Fitting a nanobody to ribosome hibernation promoting factor

How do you cover a protein surface that is part oily and part polar? This site on ribosome hibernation promoting factor mixes leucines and tyrosines on helices with threonines, a glutamine and acidic side chains. A binder has to shield the nonpolar atoms from water while compensating any polar group it buries.

The target sequence is: MNLKISGHHLEVTPALREYVITKLDKVLRHFDQVIDGNVVLSVDNHKEKEKRQKVEINLHLKGKDIFIESADGDLYAAIDLMVDKLDRQVIRHKDRLQEHQHHAIKHHPEASHIELPPAVANS

The binder is a nanobody, which starts as: EVQLVESGGGLVQPGGSLTLSCAASGFTSSIFLSAWYRQAPGKKRELVAYIHVRGSTAYMKSVKGRFTISRDNAKNSVYLQMNSLRAEDTAVYYCAAIDSSDIKEYWGQGTLVTVSS

Structure prediction before any mutation:
Amino acid sequence: MNLKISGHHLEVTPALREYVITKLDKVLRHFDQVIDGNVVLSVDNHKEKEKRQKVEINLHLKGKDIFIESADGDLYAAIDLMVDKLDRQVIRHKDRLQEHQHHAIKHHPEASHIELPPAVANS
Amino acid sequence: EVQLVESGGGLVQPGGSLTLSCAASGFTSSIFLSAWYRQAPGKKRELVAYIHVRGSTAYMKSVKGRFTISRDNAKNSVYLQMNSLRAEDTAVYYCAAIDSSDIKEYWGQGTLVTVSS
Repeated sequence: MNLKISGHHLEVTPALREYVITKLDKVLRHFDQVIDGNVVLSVDNHKEKEKRQKVEINLHLKGKDIFIESADGDLYAAIDLMVDKLDRQVIRHKDRLQEHQHHAIKHHPEASHIELPPAVANS
Repeated sequence: EVQLVESGGGLVQPGGSLTLSCAASGFTSSIFLSAWYRQAPGKKRELVAYIHVRGSTAYMKSVKGRFTISRDNAKNSVYLQMNSLRAEDTAVYYCAAIDSSDIKEYWGQGTLVTVSS
């Protein structure tokens, strides 16, 4: 699994990196079509404390990209929220792949409304 | 000012045990993650173990099953219990903590562990 983790206005130390990897591993093990991913951790001087610590993930799947961002006053909480959002999307994607394998044909070539509602980037 | 003070290092024989302690003071917000690192002569510093504020842990492969990280929130202290020590565990061990408010990692000065017959 090729997961890159970077920081904006913070240093991603080995402990922080391993913590993020461990949290994501639990959700990504359910998904065997992940090509790679990029995680960005950020700290800024936003006036609202609950928006000062943010995590973003771009996950590249076969045929689809997933983008999720979460912010909180506590990076731990932001990471947990990101993982929860990601888990919902990854699980639904896995279920759709299993349905196609069982049928051995594609049922929705013209319209793929399989994607979850966009992650609420404004939440 | 933030301080991390390690103790418990020393000389021990192979197969022996040692407990490292790390006392934290001066943090104005909670500690998000606590960790132990080590650095052997001529090698890169490496993560040994971490413990998250809510208790989850992780260990490097070579120490899993032999080392245990724990914390005492009342004493604001983190411990590393090292069992079945081997010569390759010889290193300076560093305590580190990540402040939840700015995600900055703070370091202690280190404590030497020597495993030798």

All structures and binding outcomes here are computed predictions, not measurements. Residues are numbered sequentially along each chain, not by an antibody scheme. Each variant is built on, and compared with, the best design so far, called the template. Mutations are always in the binder, whose binding loops are CDR1, CDR2 and CDR3.

Phe32→Pro replaces a CDR1 ring that rests against the target's Leu16, Tyr19 and Tyr76. Relative to the template, it is predicted to disfavor complex formation. No reliable pose emerges, but proline probably cannot fill the space the ring occupies, and it also constrains the backbone.

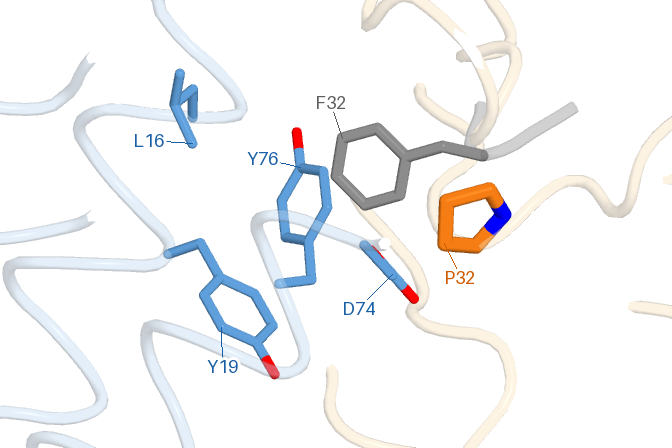
Phe32→Pro near target Leu16, Tyr19, Asp74 and Tyr76, with the old side chain gray, the new one orange and target residues blue. In every panel, a dashed line is a polar contact in that particular model; only those that persist from model to model count as bonds in the text.

Tyr50→Arg changes a CDR2 residue that lies against target Glu18 and Tyr19 and hydrogen-bonds to Thr22. According to the prediction, this variant binds far worse than the template. Its placement is uncertain. Arginine might seem a natural partner for Glu18, but any attraction apparently fails to make up for the lost ring and hydroxyl.

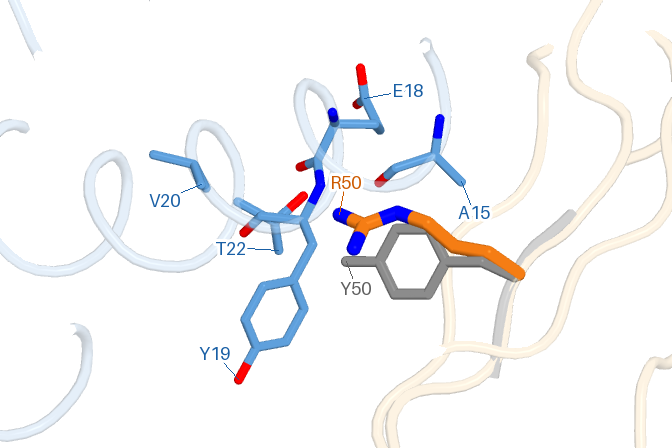
Tyr50→Arg, laid onto the template's pose, with target Ala15, Glu18, Tyr19 and Thr22.

Leu33→Met alters the CDR1 side chain touching target Ala15 and Tyr19. Predicted binding deteriorates sharply versus the template, and the complex has no dependable geometry. Both residues are hydrophobic and similar in size, so leucine's branched shape may be what counts.

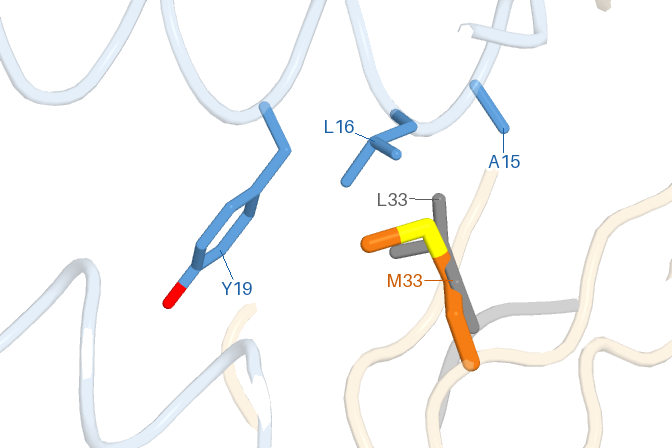
Leu33→Met beside target Ala15, Leu16 and Tyr19.

Glu105→Gln neutralizes a CDR3 residue that contacts target Thr13 and hydrogen-bonds to it. When you put this mutation into the binder, computed affinity falls steeply. There is no trustworthy pose to inspect, but a charged carboxylate generally accepts hydrogen bonds more strongly than an amide, which could matter here.

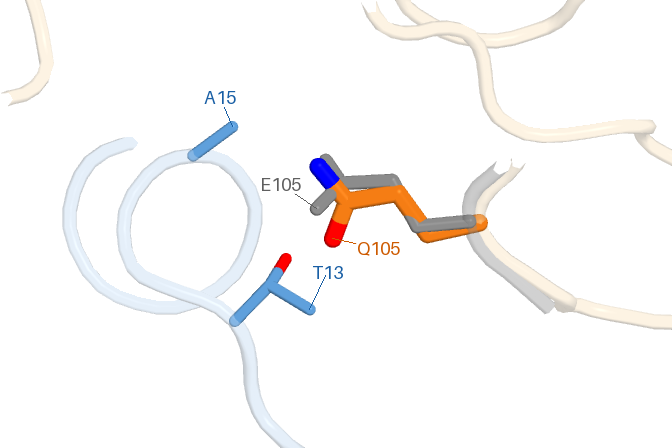
Glu105→Gln, laid onto the template's pose, with target Thr13 and Ala15.

Phe32→Glu puts an acid in place of the ring that meets target Leu16, Tyr19 and Tyr76. If this mutation were made, binding would be expected to suffer badly. The variant finds no convincing placement, plausibly because it gives up nonpolar packing and brings a charge into an oily patch.

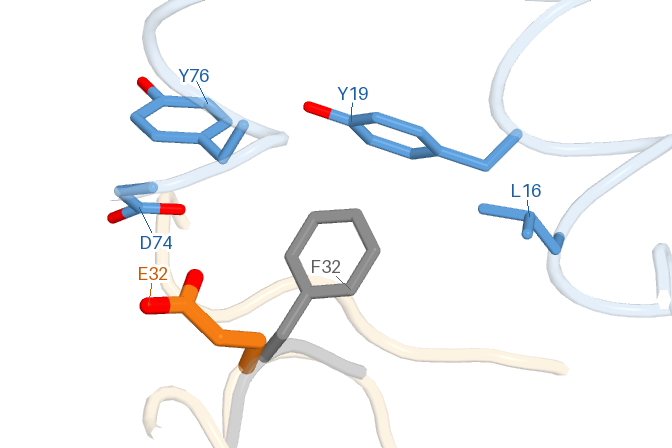
Phe32→Glu, overlaid on the template's pose, with target Leu16, Tyr19, Asp74 and Tyr76.

Ile103→Arg changes a CDR3 side chain nestled among target Leu10, Val43, Gln53 and Leu75. The variant is predicted to bind far worse. Its contacts cannot be assigned with confidence, though a long, charged side chain is likely a poor match for this mostly hydrophobic cluster.

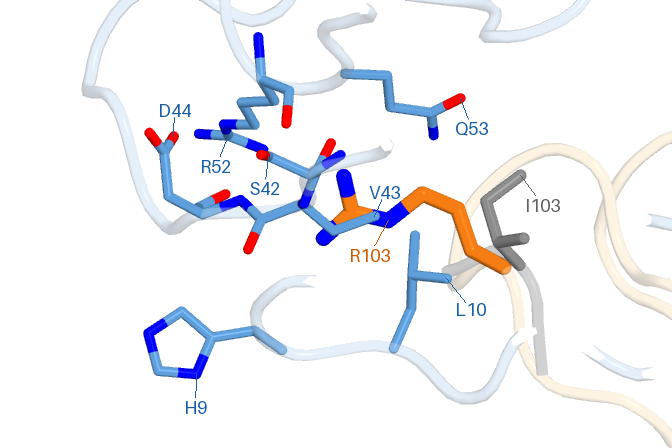
Ile103→Arg, overlaid on the template's pose, with target residues including Leu10, Val43, Arg52 and Gln53.

Ala58→Asn enlarges a CDR2 residue that has no consistent contact with the target. Relative to the template, it seems to favor complex formation in the model. The new amide hydrogen-bonds to target Thr22, so the gain probably comes from reaching a polar partner that alanine's methyl group cannot use. Asn58 joins the template.

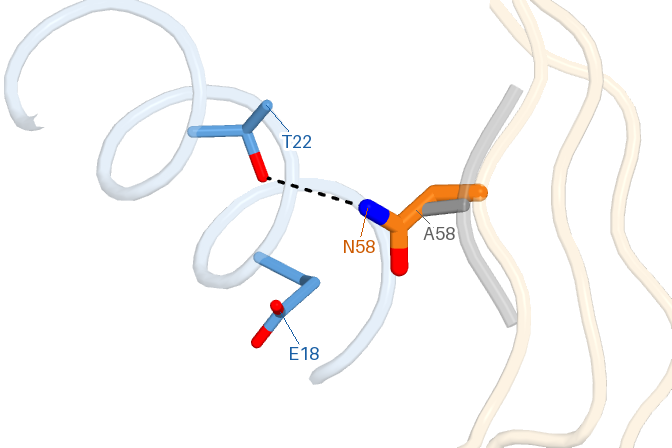
Ala58→Asn near target Glu18 and Thr22.

Asp102→Thr removes a charge from a CDR3 position that only grazes target Val43 and Gln53. According to the prediction, the variant binds better than the template. Threonine brushes the same residues just as lightly, and a salt bridge that the template makes between binder Arg54 and target Asp80 disappears. The contacts do not explain this gain. Thr102 is carried forward alongside Asn58.

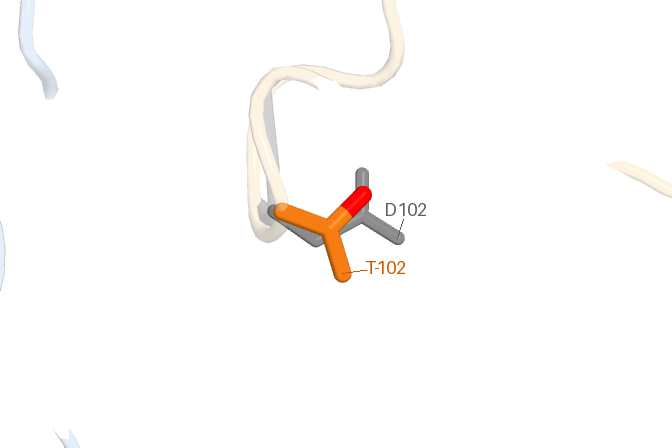
Asp102→Thr, with no target residue close enough to draw.

Arg54→Tyr swaps a CDR2 side chain that leans on target Tyr76. Modelled binding deteriorates versus the template, even though the new tyrosine keeps that contact and adds a hydrogen bond to Tyr76. Perhaps a positive charge near target Asp80 is useful even without a steady salt bridge. An extra hydrogen bond need not be a net gain, since both partners could otherwise bond to water.

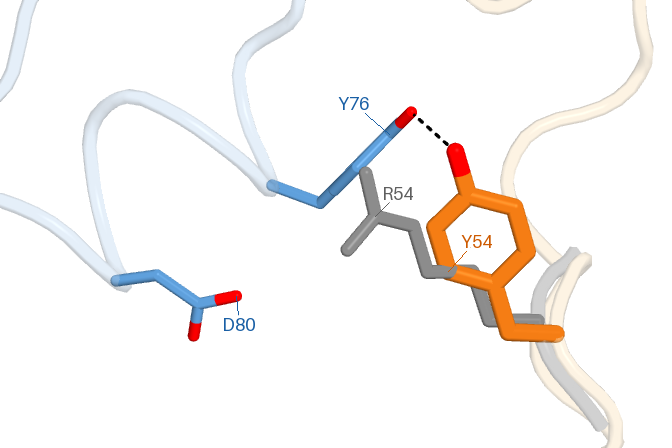
Arg54→Tyr beside target Tyr76 and Asp80.

Ile103→Phe brings an aromatic ring to the position surrounded by target Leu10, Val43, Gln53 and Leu75. When you make this swap, predicted affinity drops a long way. The ring still meets Leu10, Gln53 and Leu75 but loses Val43. This suggests that hydrophobicity is not enough, and that a flat ring fits the spot less well than branched isoleucine.

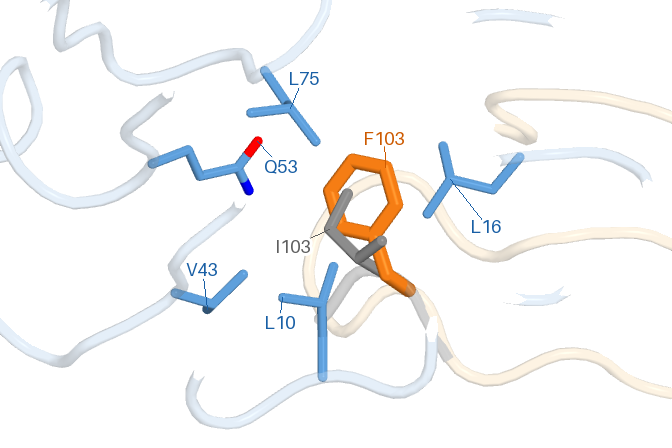
Ile103→Phe among target Leu10, Leu16, Val43, Gln53 and Leu75.

Ser100→Arg lengthens a CDR3 residue whose backbone hydrogen-bonds to target Gln53. If this mutation were made, binding would be expected to improve. Arginine keeps the backbone bond, forms a salt bridge with target Asp74, and both lies against and hydrogen-bonds to target Tyr76. Its reach and charged tip probably engage a surface that serine leaves unused. The template now carries Asn58, Arg100 and Thr102.

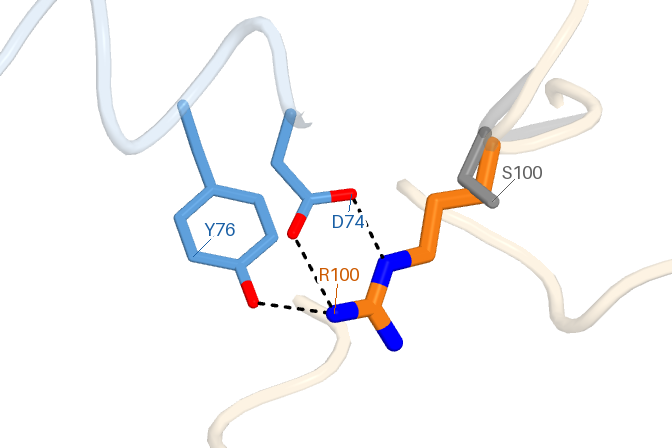
Ser100→Arg with target Asp74 and Tyr76.

Phe32→Tyr adds a hydroxyl to the ring that sits against target Leu16, Tyr19 and Tyr76. The variant is computed to bind much worse. The ring keeps Leu16 and Tyr76 but trades Tyr19 for target Leu75. Elsewhere, binder Ile98 loses contact with Leu16, and binder Glu105 loses its hydrogen bond to target Thr13. Making room for a single oxygen appears to unsettle the wider interface.

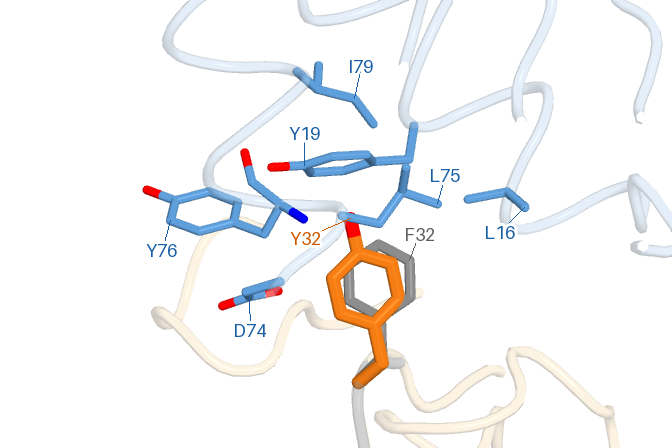
Phe32→Tyr with target residues including Leu16, Tyr19, Leu75 and Tyr76.

Leu33→Trp places a double ring where leucine meets target Ala15 and Tyr19. Relative to the template, it is predicted to strongly disfavor complex formation. With no clear pose, the cause is a guess, but tryptophan may be too bulky to sit so close to the target helix.

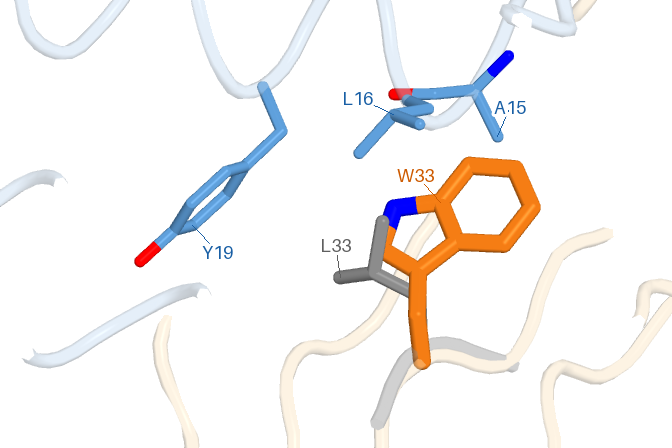
Leu33→Trp, laid onto the template's pose, with target Ala15, Leu16 and Tyr19.

Leu33→Arg introduces a positive charge at that same contact with target Ala15 and Tyr19. According to the prediction, this variant binds far worse than the template. Its arrangement on the target is unresolved. Neither neighbor offers a countercharge, so burying arginine would probably add a cost to the loss of leucine's shape.

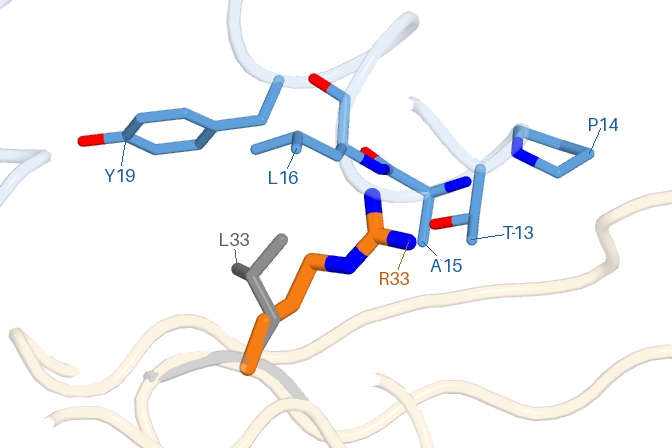
Leu33→Arg, overlaid on the template's pose, with target Thr13, Pro14, Ala15, Leu16 and Tyr19.

Arg100→Trp replaces the residue that pairs with target Asp74, contacts and hydrogen-bonds to Tyr76, and holds Gln53 through its backbone. Predicted binding deteriorates greatly versus the template, with no settled pose. Tryptophan cannot make the salt bridge, but neither can the starting serine, so its rigid bulk may be a further problem.

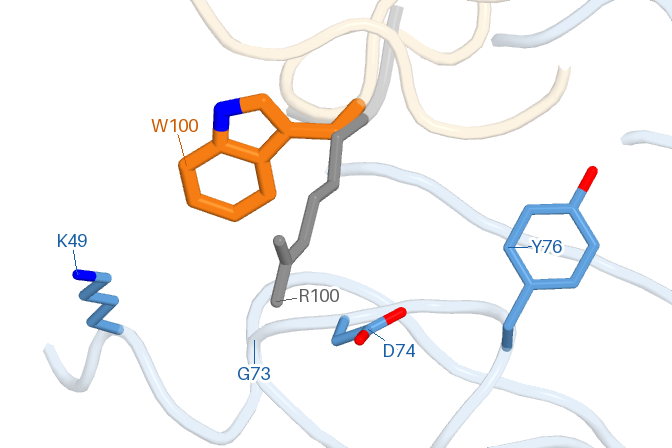
Arg100→Trp near target Lys49, Gly73, Asp74 and Tyr76.

Leu33→Tyr sets a phenol ring in leucine's place against target Ala15 and Tyr19. When you put it into the binder, modelled affinity falls heavily. The new contacts cannot be read reliably. Together with methionine, tryptophan and arginine, the result points to a snug space suited to a compact, branched side chain.

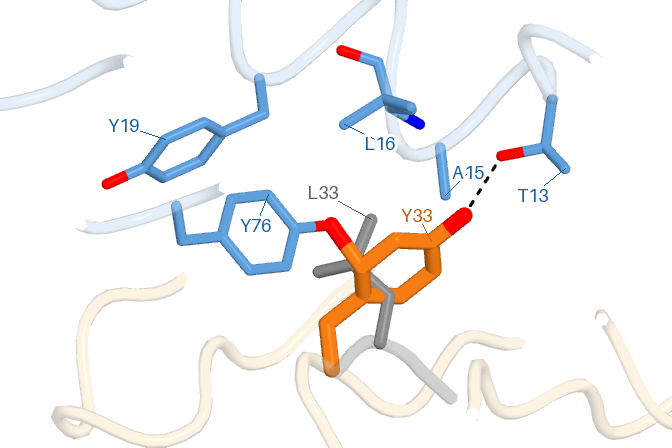
Leu33→Tyr with target Thr13, Ala15, Leu16, Tyr19 and Tyr76.

Ile103→Ala shortens the side chain that touches target Leu10, Val43, Gln53 and Leu75. If this mutation were made, binding would be severely compromised, the model predicts. Alanine reaches only Leu75, and binder Arg100 loses its hydrogen bond to target Tyr76. Isoleucine therefore seems both to fill the space and to help position the rest of CDR3.

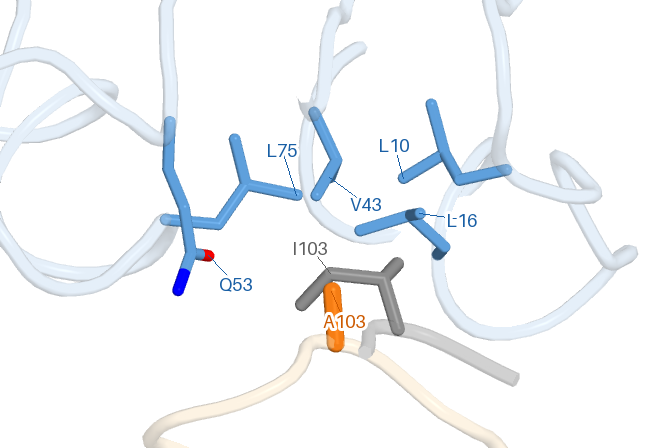
Ile103→Ala among target Leu10, Leu16, Val43, Gln53 and Leu75.

The best design in the series is Ala58→Asn + Ser100→Arg + Asp102→Thr, which is predicted to bind far better than the start. Its sequence is: EVQLVESGGGLVQPGGSLTLSCAASGFTSSIFLSAWYRQAPGKKRELVAYIHVRGSTNYMKSVKGRFTISRDNAKNSVYLQMNSLRAEDTAVYYCAAIDRSTIKEYWGQGTLVTVSS

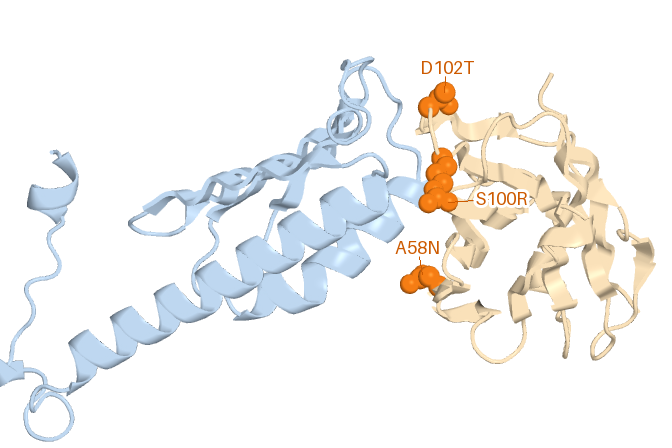
The whole final complex, with the target pale blue, the binder pale orange and side chains that differ from the start as orange spheres.

The final interface is modelled with confidence. Around the positions already discussed, binder framework residues Tyr37 and Leu47 cover target Pro14, and Tyr37 hydrogen-bonds to the backbone of target Ala15. Binder His52 hydrogen-bonds to target Tyr19 and joins its neighbors Val53 and Arg54 against target Tyr76. In CDR3, Ile98 touches target Leu16, and the backbones of Arg100 and Ser101 hold target Gln53. The earlier hydrogen bonds from binder Tyr50 and Asn58 to target Thr22 are not among the final contacts, so the explanation for Asn58 remains tentative.

For this target, the predictions favor a closely fitted nonpolar center on the binder: phenylalanine at 32, leucine at 33 and isoleucine at 103. Around it, they favor tyrosine at 50, a carboxylate at 105 for target Thr13, and arginine at 100 to span target Asp74 and Tyr76. They also prefer arginine to tyrosine at 54, asparagine to alanine at 58 and threonine to aspartate at 102, for less certain reasons. They argue against charges in the center, aromatic rings at 33 or 103, a shortened side chain at 103 and tryptophan at 100. Even swaps that look conservative, such as tyrosine at 32, methionine at 33 or glutamine at 105, carry a large predicted cost.